Student: The target is ureidoglycolate hydrolase from Selaginella moellendorffii.

Target sequence: MLGSIPALGDIARARLKLRAVPVTEENFNLANGIPRFYLMELKKTGLRFKRITHHARVTQCLGSVGAHPWYMAVSPPSIVDPSSQHEGAVRSNAGGHYYLPPSHASVQVFKIDGPRFINLNEGTWHAGPLFGDRDSMVFYNLELSDTNVVDHTTHVFKDDVLIED

Starting binder: MRRTETITLKLIVAASNGKLTLPDDTLKYRNDDGREVTIRVRPKIRKIERISDDKLRFRVVITFTIEED

A model of the two together, with the target as the first chain:
């Protein structure tokens, strides 16, 4: 089923999992630089994307201020060992590590609803925050001070990925 | 209506000679009613625990208070 976006019914379970997880037990790895917790105002883009990004050296905390609903598209990490013979591996210009390009078929979309945040593990591909019902939203974000300069690996899909709610 | 959220996170950080400082942040934006509102973030360190012998890594429990006026 090429080009399909995963159904959003499972987001309710992911939302409950994120809310029910003892978030104080989650370890965010910020040891590779200077931690930065900041606020960002994002304008709506609608429920579509063409670019998907991973950070190889940090786990990232991201949540909406005011608990307004939003979406995050994710795909599993695909960083590979450079000593392995991986056909199609690409070297990141941002970090020098190697990865397999993500497929749109492996994208899963989560709806985050309520007073909760997500944990993006190192290497997890993500597109978002995505939303369409508000002109703008404010998010809190925890990463490293230089993540978007030195640790920002982007893949561009051939076609837009559309999210059906 | 004023809204306050708190989140508590467990972070693994590298020590800069044993001191950890996280900046607070402030953002002004225009809400749905057309009003300018201010959001402030205040970190509070709850616990610091060394997790390596050479003082390179710490586990820090931090509460962030996020307040919208």

Tutor: Every structure and binding outcome here is a prediction from a modeled interface, not a measurement.

Student: What does Y29D do? Y29, on the binder's second strand, rests against the target's E41 and V138.

Tutor: It is predicted to be very harmful, and the variant has no reliable placement on the target. Aspartate probably loses the ring's packing while bringing a negative charge near the target's E41.

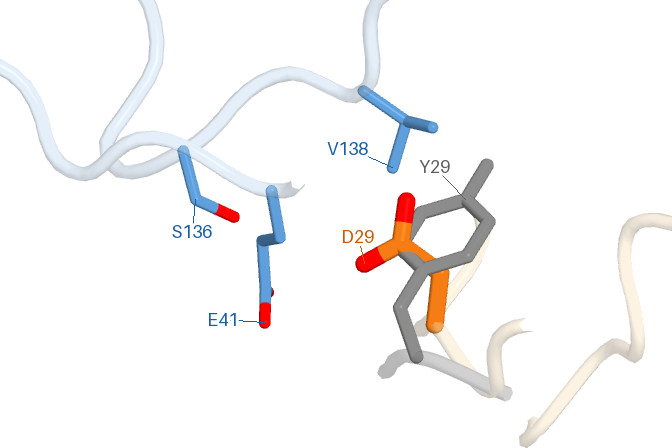
Y29D, with the old side chain in gray, the new one in orange, and target residues E41, S136 and V138 in blue. These views use one predicted model apiece and draw its polar contacts as dashes; some don't hold up in repeat predictions, and the text doesn't count them.

Student: On the same strand, D25 touches the target's Y38 and hydrogen-bonds to its backbone at L39. What about D25W?

Tutor: By the model, this variant is far less likely to bind. No convincing complex emerges, perhaps because tryptophan is too bulky for a polar spot beside the target's backbone.

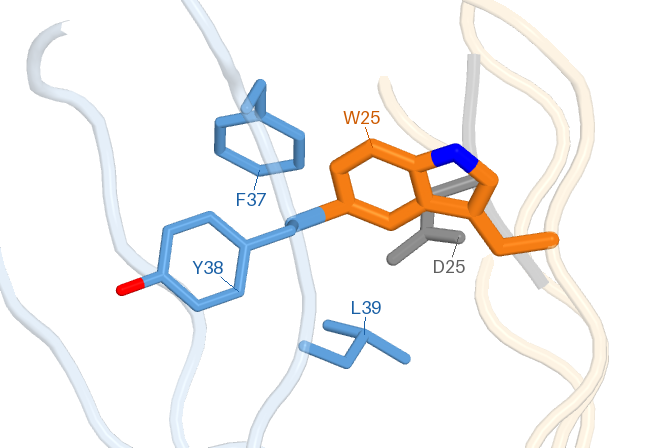
D25W beside target residues F37, Y38 and L39.

Student: And I12Q with V13E, on the first strand? I12 touches the target's N27 and makes backbone hydrogen bonds with F28, L30 and A31. V13 only grazes the target's L30, A31 and P35.

Tutor: The pair is predicted to do great harm, leaving the binder's position uncertain. The polar replacements may unsettle the strand pairing, but their effects cannot be separated.

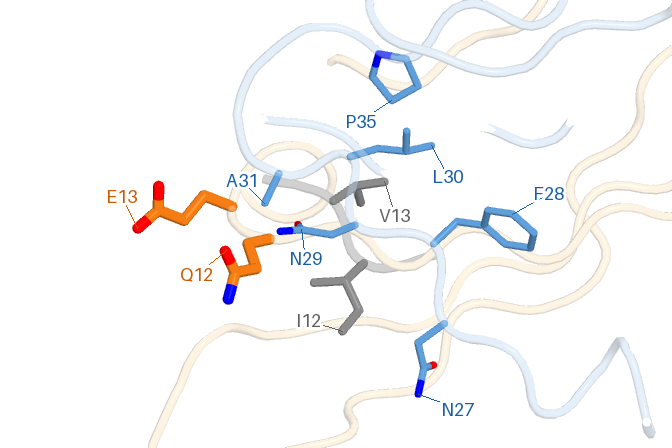
I12Q and V13E laid onto the earlier design's pose, with target residues N27 to A31 and P35.

Student: L27, on the second strand, lies against the target's L39, E41 and V138. How does L27H fare?

Tutor: Binding becomes much less likely, by the model. Histidine keeps only the contact with target L39, so its rigid, polar ring seems a poor fit here.

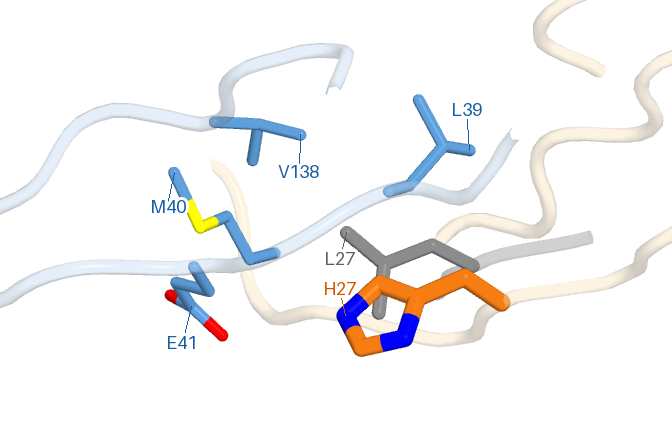
L27H with target residues L39, M40, E41 and V138.

Student: What if that leucine changes through L27Y, together with A14L? A14, on the first strand, touches the target's A31.

Tutor: That is predicted to be very harmful, with no dependable bound arrangement. A ring at position 27 may again fit badly, though the larger residue at 14 could also be responsible.

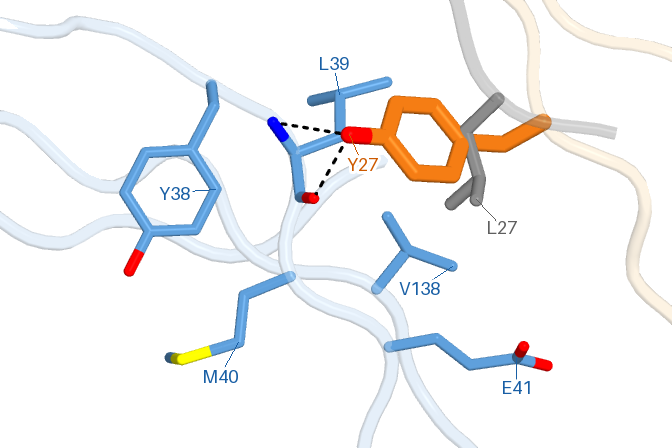
L27Y near target residues Y38 to E41 and V138.

Student: How about L11E with L22V? L11, on the first strand, sits against the target's F28, L30 and L142, and L22 reaches from a loop to target P35.

Tutor: The model makes this variant far less likely to bind and cannot place it with confidence. Burying a charge among hydrophobic residues is a plausible cause, although L22V may contribute.

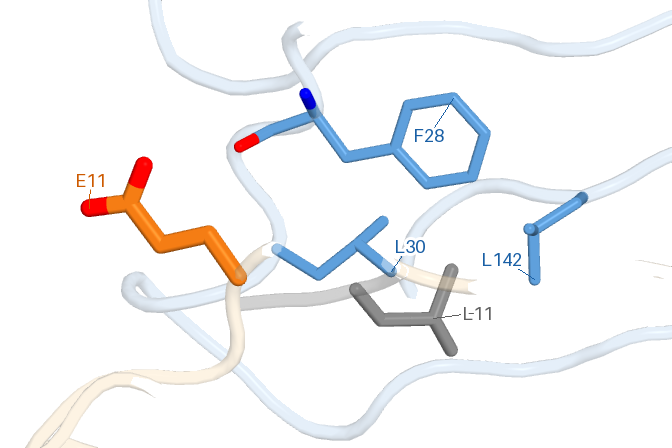
L11E among target residues F28, L30 and L142.

Student: V41, on the binder's third strand, contacts the target's F37 and L39. What happens with V41R?

Tutor: Severe harm is predicted, so the starting binder remains the best design so far. No clear docking emerges, probably because a long, charged side chain suits this hydrophobic patch poorly.

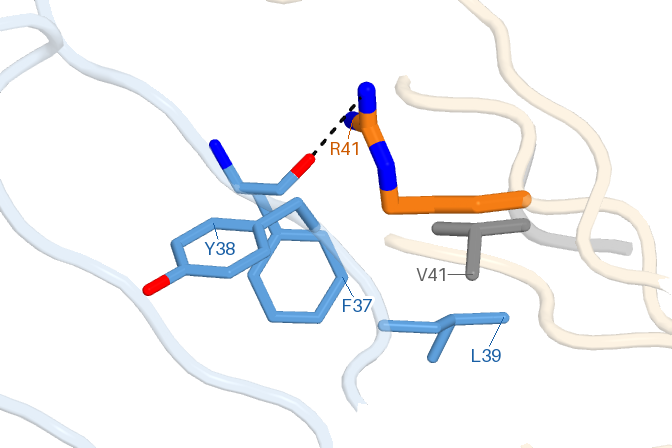
V41R beside target residues F37, Y38 and L39.

Student: What about D25Q with L27K? D25 meets the target's Y38 and the backbone of L39, while L27 meets its L39, E41 and V138.

Tutor: The pair is predicted to be helpful, and both mutations carry forward. Q25 hydrogen-bonds to the target's backbone at F37, and K27 keeps target L39 and E41 but loses V138. Elsewhere, binder E5 gains a hydrogen bond to target Y140, binder L20 reaches target P35, and binder L22 trades P35 for F37. Lysine's flexible stem may cover the target's L39 while its charge complements E41, but neither mutation can take the credit alone.

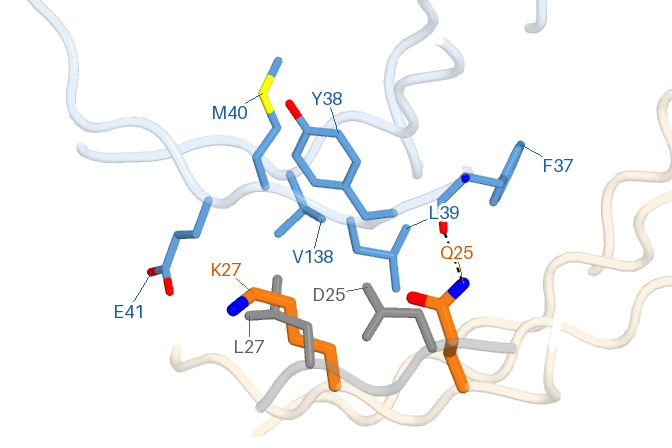
D25Q and L27K with target residues F37 to E41 and V138.

Student: G18 lies in a binder loop and has no lasting contact with the target. What does G18A do?

Tutor: It makes binding more likely, by the model, and joins the best design so far. A18 has no lasting contact either, and the binder's A14, L22 and E68 lose contacts with the target's A31, F37 and V65, respectively. The contacts do not explain the gain, though alanine might stiffen the loop.

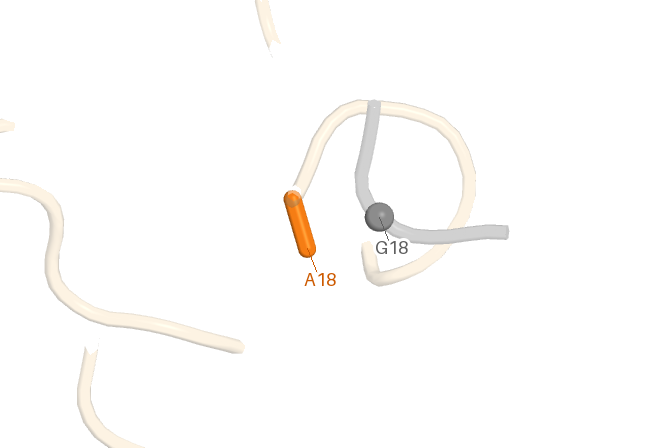
G18A, with no target residue close enough to be drawn.

Student: And K10I? On the first strand, K10 leans on the target's N27 and pairs its backbone with F28.

Tutor: This mutation is predicted to be very harmful, and the binder finds no trustworthy position. Branched, nonpolar isoleucine may suit the polar surface around target N27 less well than lysine does.

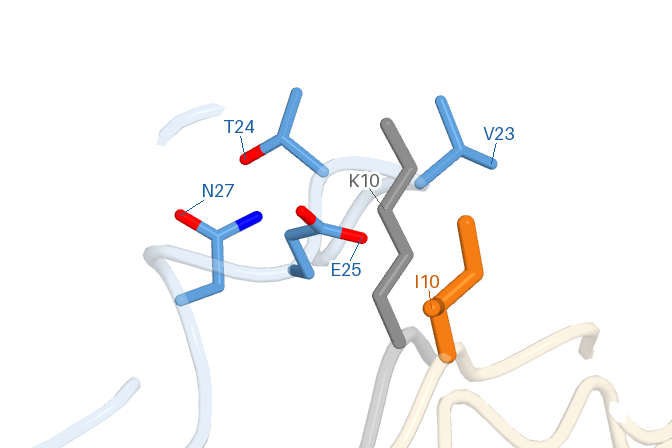
K10I near target residues V23, T24, E25 and N27.

Student: What does I12T do? I12 still touches the target's N27 and pairs with the backbone of F28, L30 and A31.

Tutor: The variant is much less likely to bind, by the model. T12 keeps the backbone bonds but loses target N27, which also loses its hydrogen bond with binder R59. The binder's N17 and E68 gain contacts with the target's P35 and V65, respectively. Backbone pairing alone appears insufficient here.

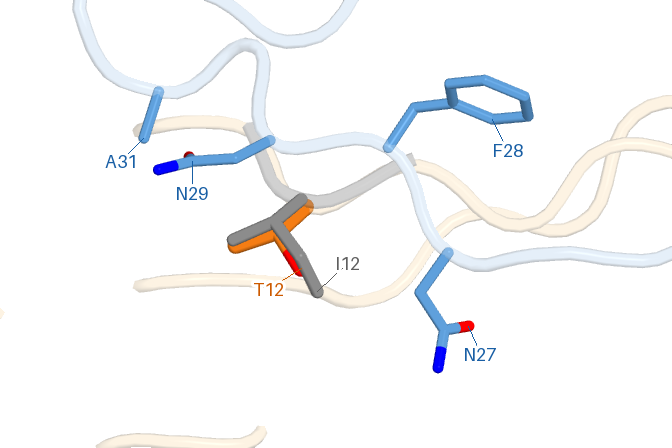
I12T with target residues N27, F28, N29 and A31.

Student: How do the loop mutations L22K and D32N fare together? L22 now only brushes the target's P35 and F37. D32 touches the target's R134 and D135, bonding to the backbone of D135 while sitting near its like charge.

Tutor: They are predicted to be harmful and are not kept. K22 has no stable contact, while N32 retains target R134 and the backbone bond. Binder A14 and K19 gain target A31 and I34, respectively, but binder N17 loses a hydrogen bond to the target's backbone at G33. Any relief of charge repulsion seems outweighed, and either mutation could be the cause.

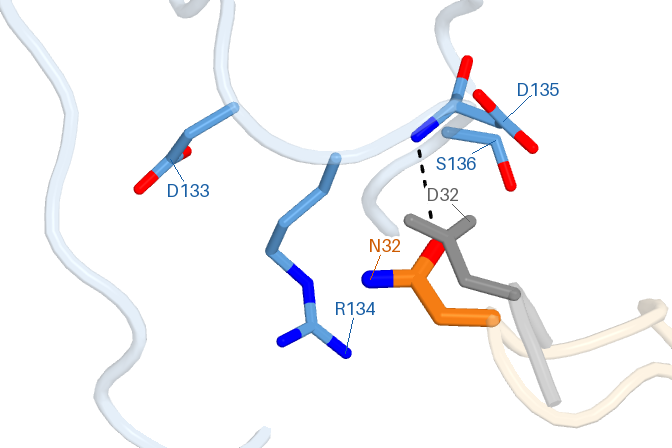
D32N beside target residues D133 to S136.

Student: E5, on the first strand, hydrogen-bonds to the target's Y140. What about E5D?

Tutor: It is predicted to be harmless but no improvement, so E5 stays. The shorter D5 only skims the target's G66, A67 and P115, while binder E68 gains target V65. The bond to Y140 therefore looks dispensable.

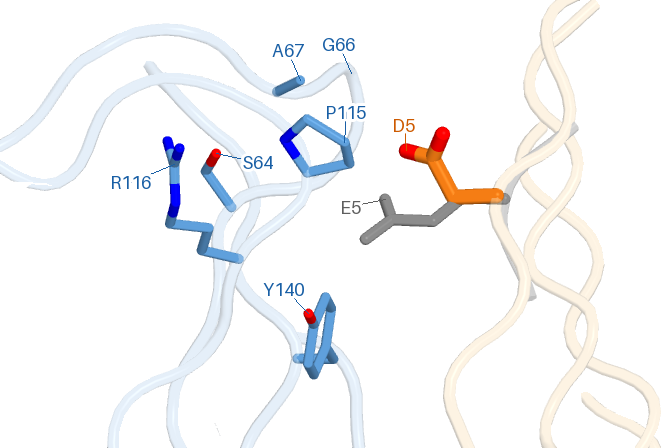
E5D with target residues including G66, A67, P115 and Y140.

Student: What happens with P43F? P43, on the third strand, makes no consistent contact with the target.

Tutor: By the model, this variant is more likely to bind, and it becomes the best design so far. F43 reaches the target's F37, as does binder I62, while binder K55 and F64 gain target A31 and V65, respectively. The binder's N17, R57 and R59 lose their respective contacts with the target's G33, A31 and N27. The new ring probably extends the hydrophobic cluster around F37, and removing proline may also help the strand.

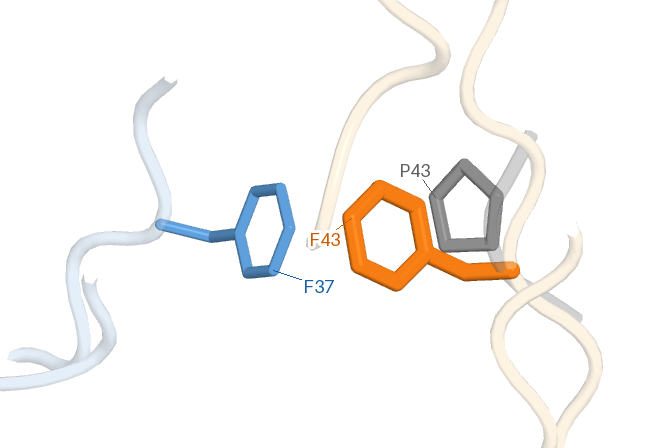
P43F beside target residue F37.

Student: And L11I, where the leucine nestles against the target's F28, L30 and L142?

Tutor: Binding is about as likely as before, by the model, and L11 stays. I11 keeps target L30 and L142 but loses F28. Binder R57 gains a hydrogen bond to target N27, and binder E5 loses target P115. This patch apparently tolerates another hydrophobic residue of the same size.

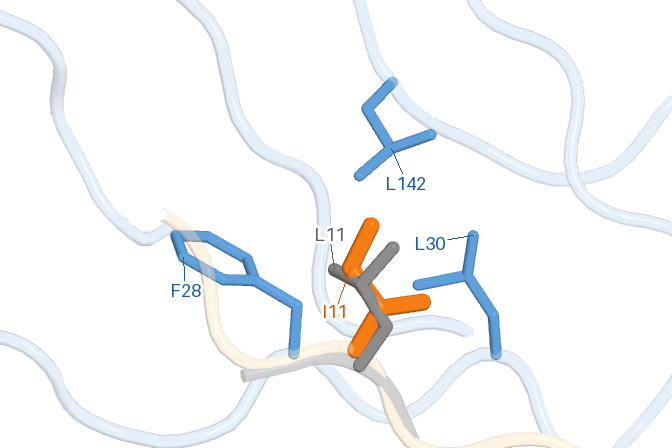
L11I among target residues F28, L30 and L142.

Student: What about I12M with A14F? I12 touches the target's N27 and pairs with F28, L30 and A31, while A14 now hardly reaches target A31.

Tutor: Together they are predicted to be very harmful. The binder shifts, so that F14 takes over the old backbone partners of I12, M12 pairs with the target's E26 and F28, and both touch N27. The binder's L9, L11 and V13 gain contacts, but its I7 loses the target's F117 and Y140. The strand seems to slip by two residues into a poorer alignment, and either mutation could drive that.

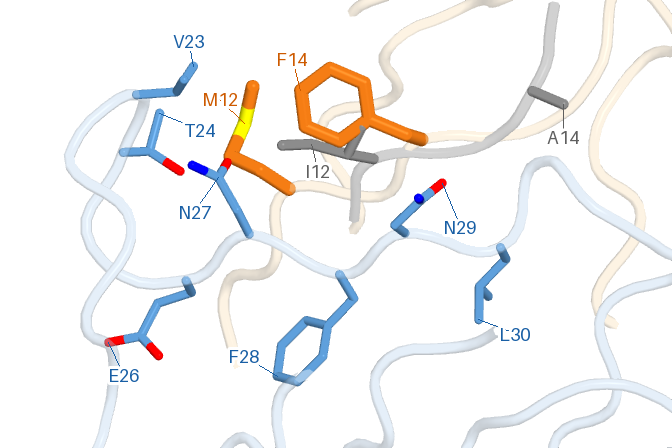
I12M and A14F, with the old binder laid onto the new pose, near target residues including E26, N27, F28 and L30.

Student: How does L11R fare, in that leucine's site against the target's F28, L30 and L142?

Tutor: The model finds it far less likely to bind. The binder moves, and R11 only grazes target F28. Binder K10 and I12 both lose target N27, and K10 loses its backbone bond with F28. The hydrophobic patch probably cannot accommodate a long, charged residue, which would disturb the neighboring pairing too.

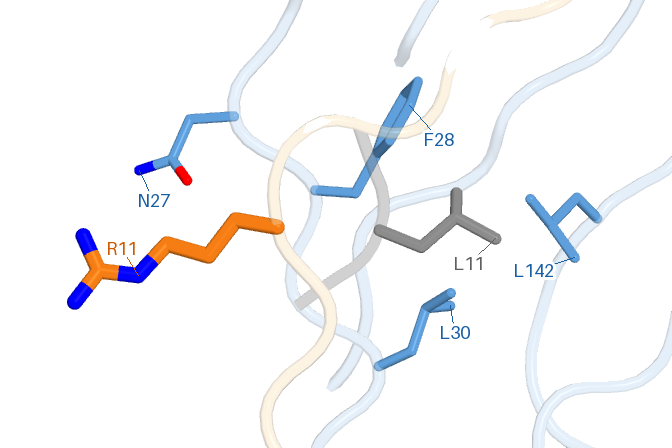
L11R with target residues N27, F28, L30 and L142.

Student: Which design is best overall?

Tutor: The one carrying G18A, D25Q, L27K and P43F. By the model, it is far more likely to bind than the starting binder, and its interface is confidently predicted.

Final binder: MRRTETITLKLIVAASNAKLTLPDQTKKYRNDDGREVTIRVRFKIRKIERISDDKLRFRVVITFTIEED

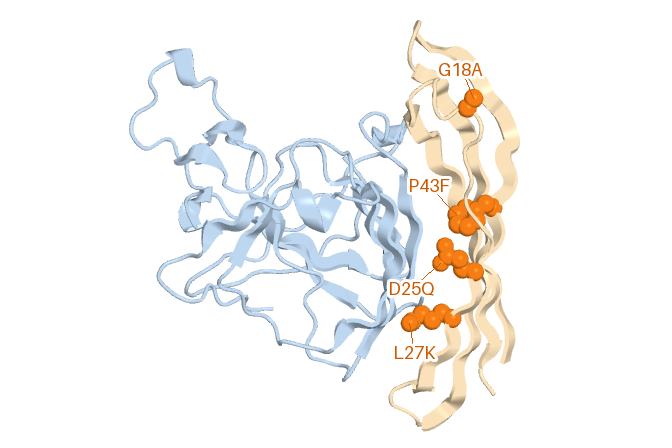
The final complex, with the target in pale blue, the binder in pale orange, and the side chains from G18A, D25Q, L27K and P43F as orange spheres.

Student: So what does this target want from a binder?

Tutor: The predictions favor a first strand that pairs through K10 and I12 with the target's backbone at F28, L30 and A31, with both side chains against N27. Binder position 11 suits leucine or isoleucine, while I7 and L9 cover the neighboring surface around target F117.

They also favor hydrophobic cover for the target's F37, L39 and V65, supplied by the binder's I39, V41, F43, I62, F64 and I66, though only 41 and 43 are varied here. On the second strand, they favor Q25 and K27 together, near the target's F37 backbone and E41, with Y29 against its E41 and V138. Alanine at binder position 18 is favored even without a direct contact.

The predictions argue against charge at binder positions 11 and 41, aspartate at 29, tryptophan at 25, histidine at 27, isoleucine at 10, threonine at 12, and changes that pull the first strand out of alignment.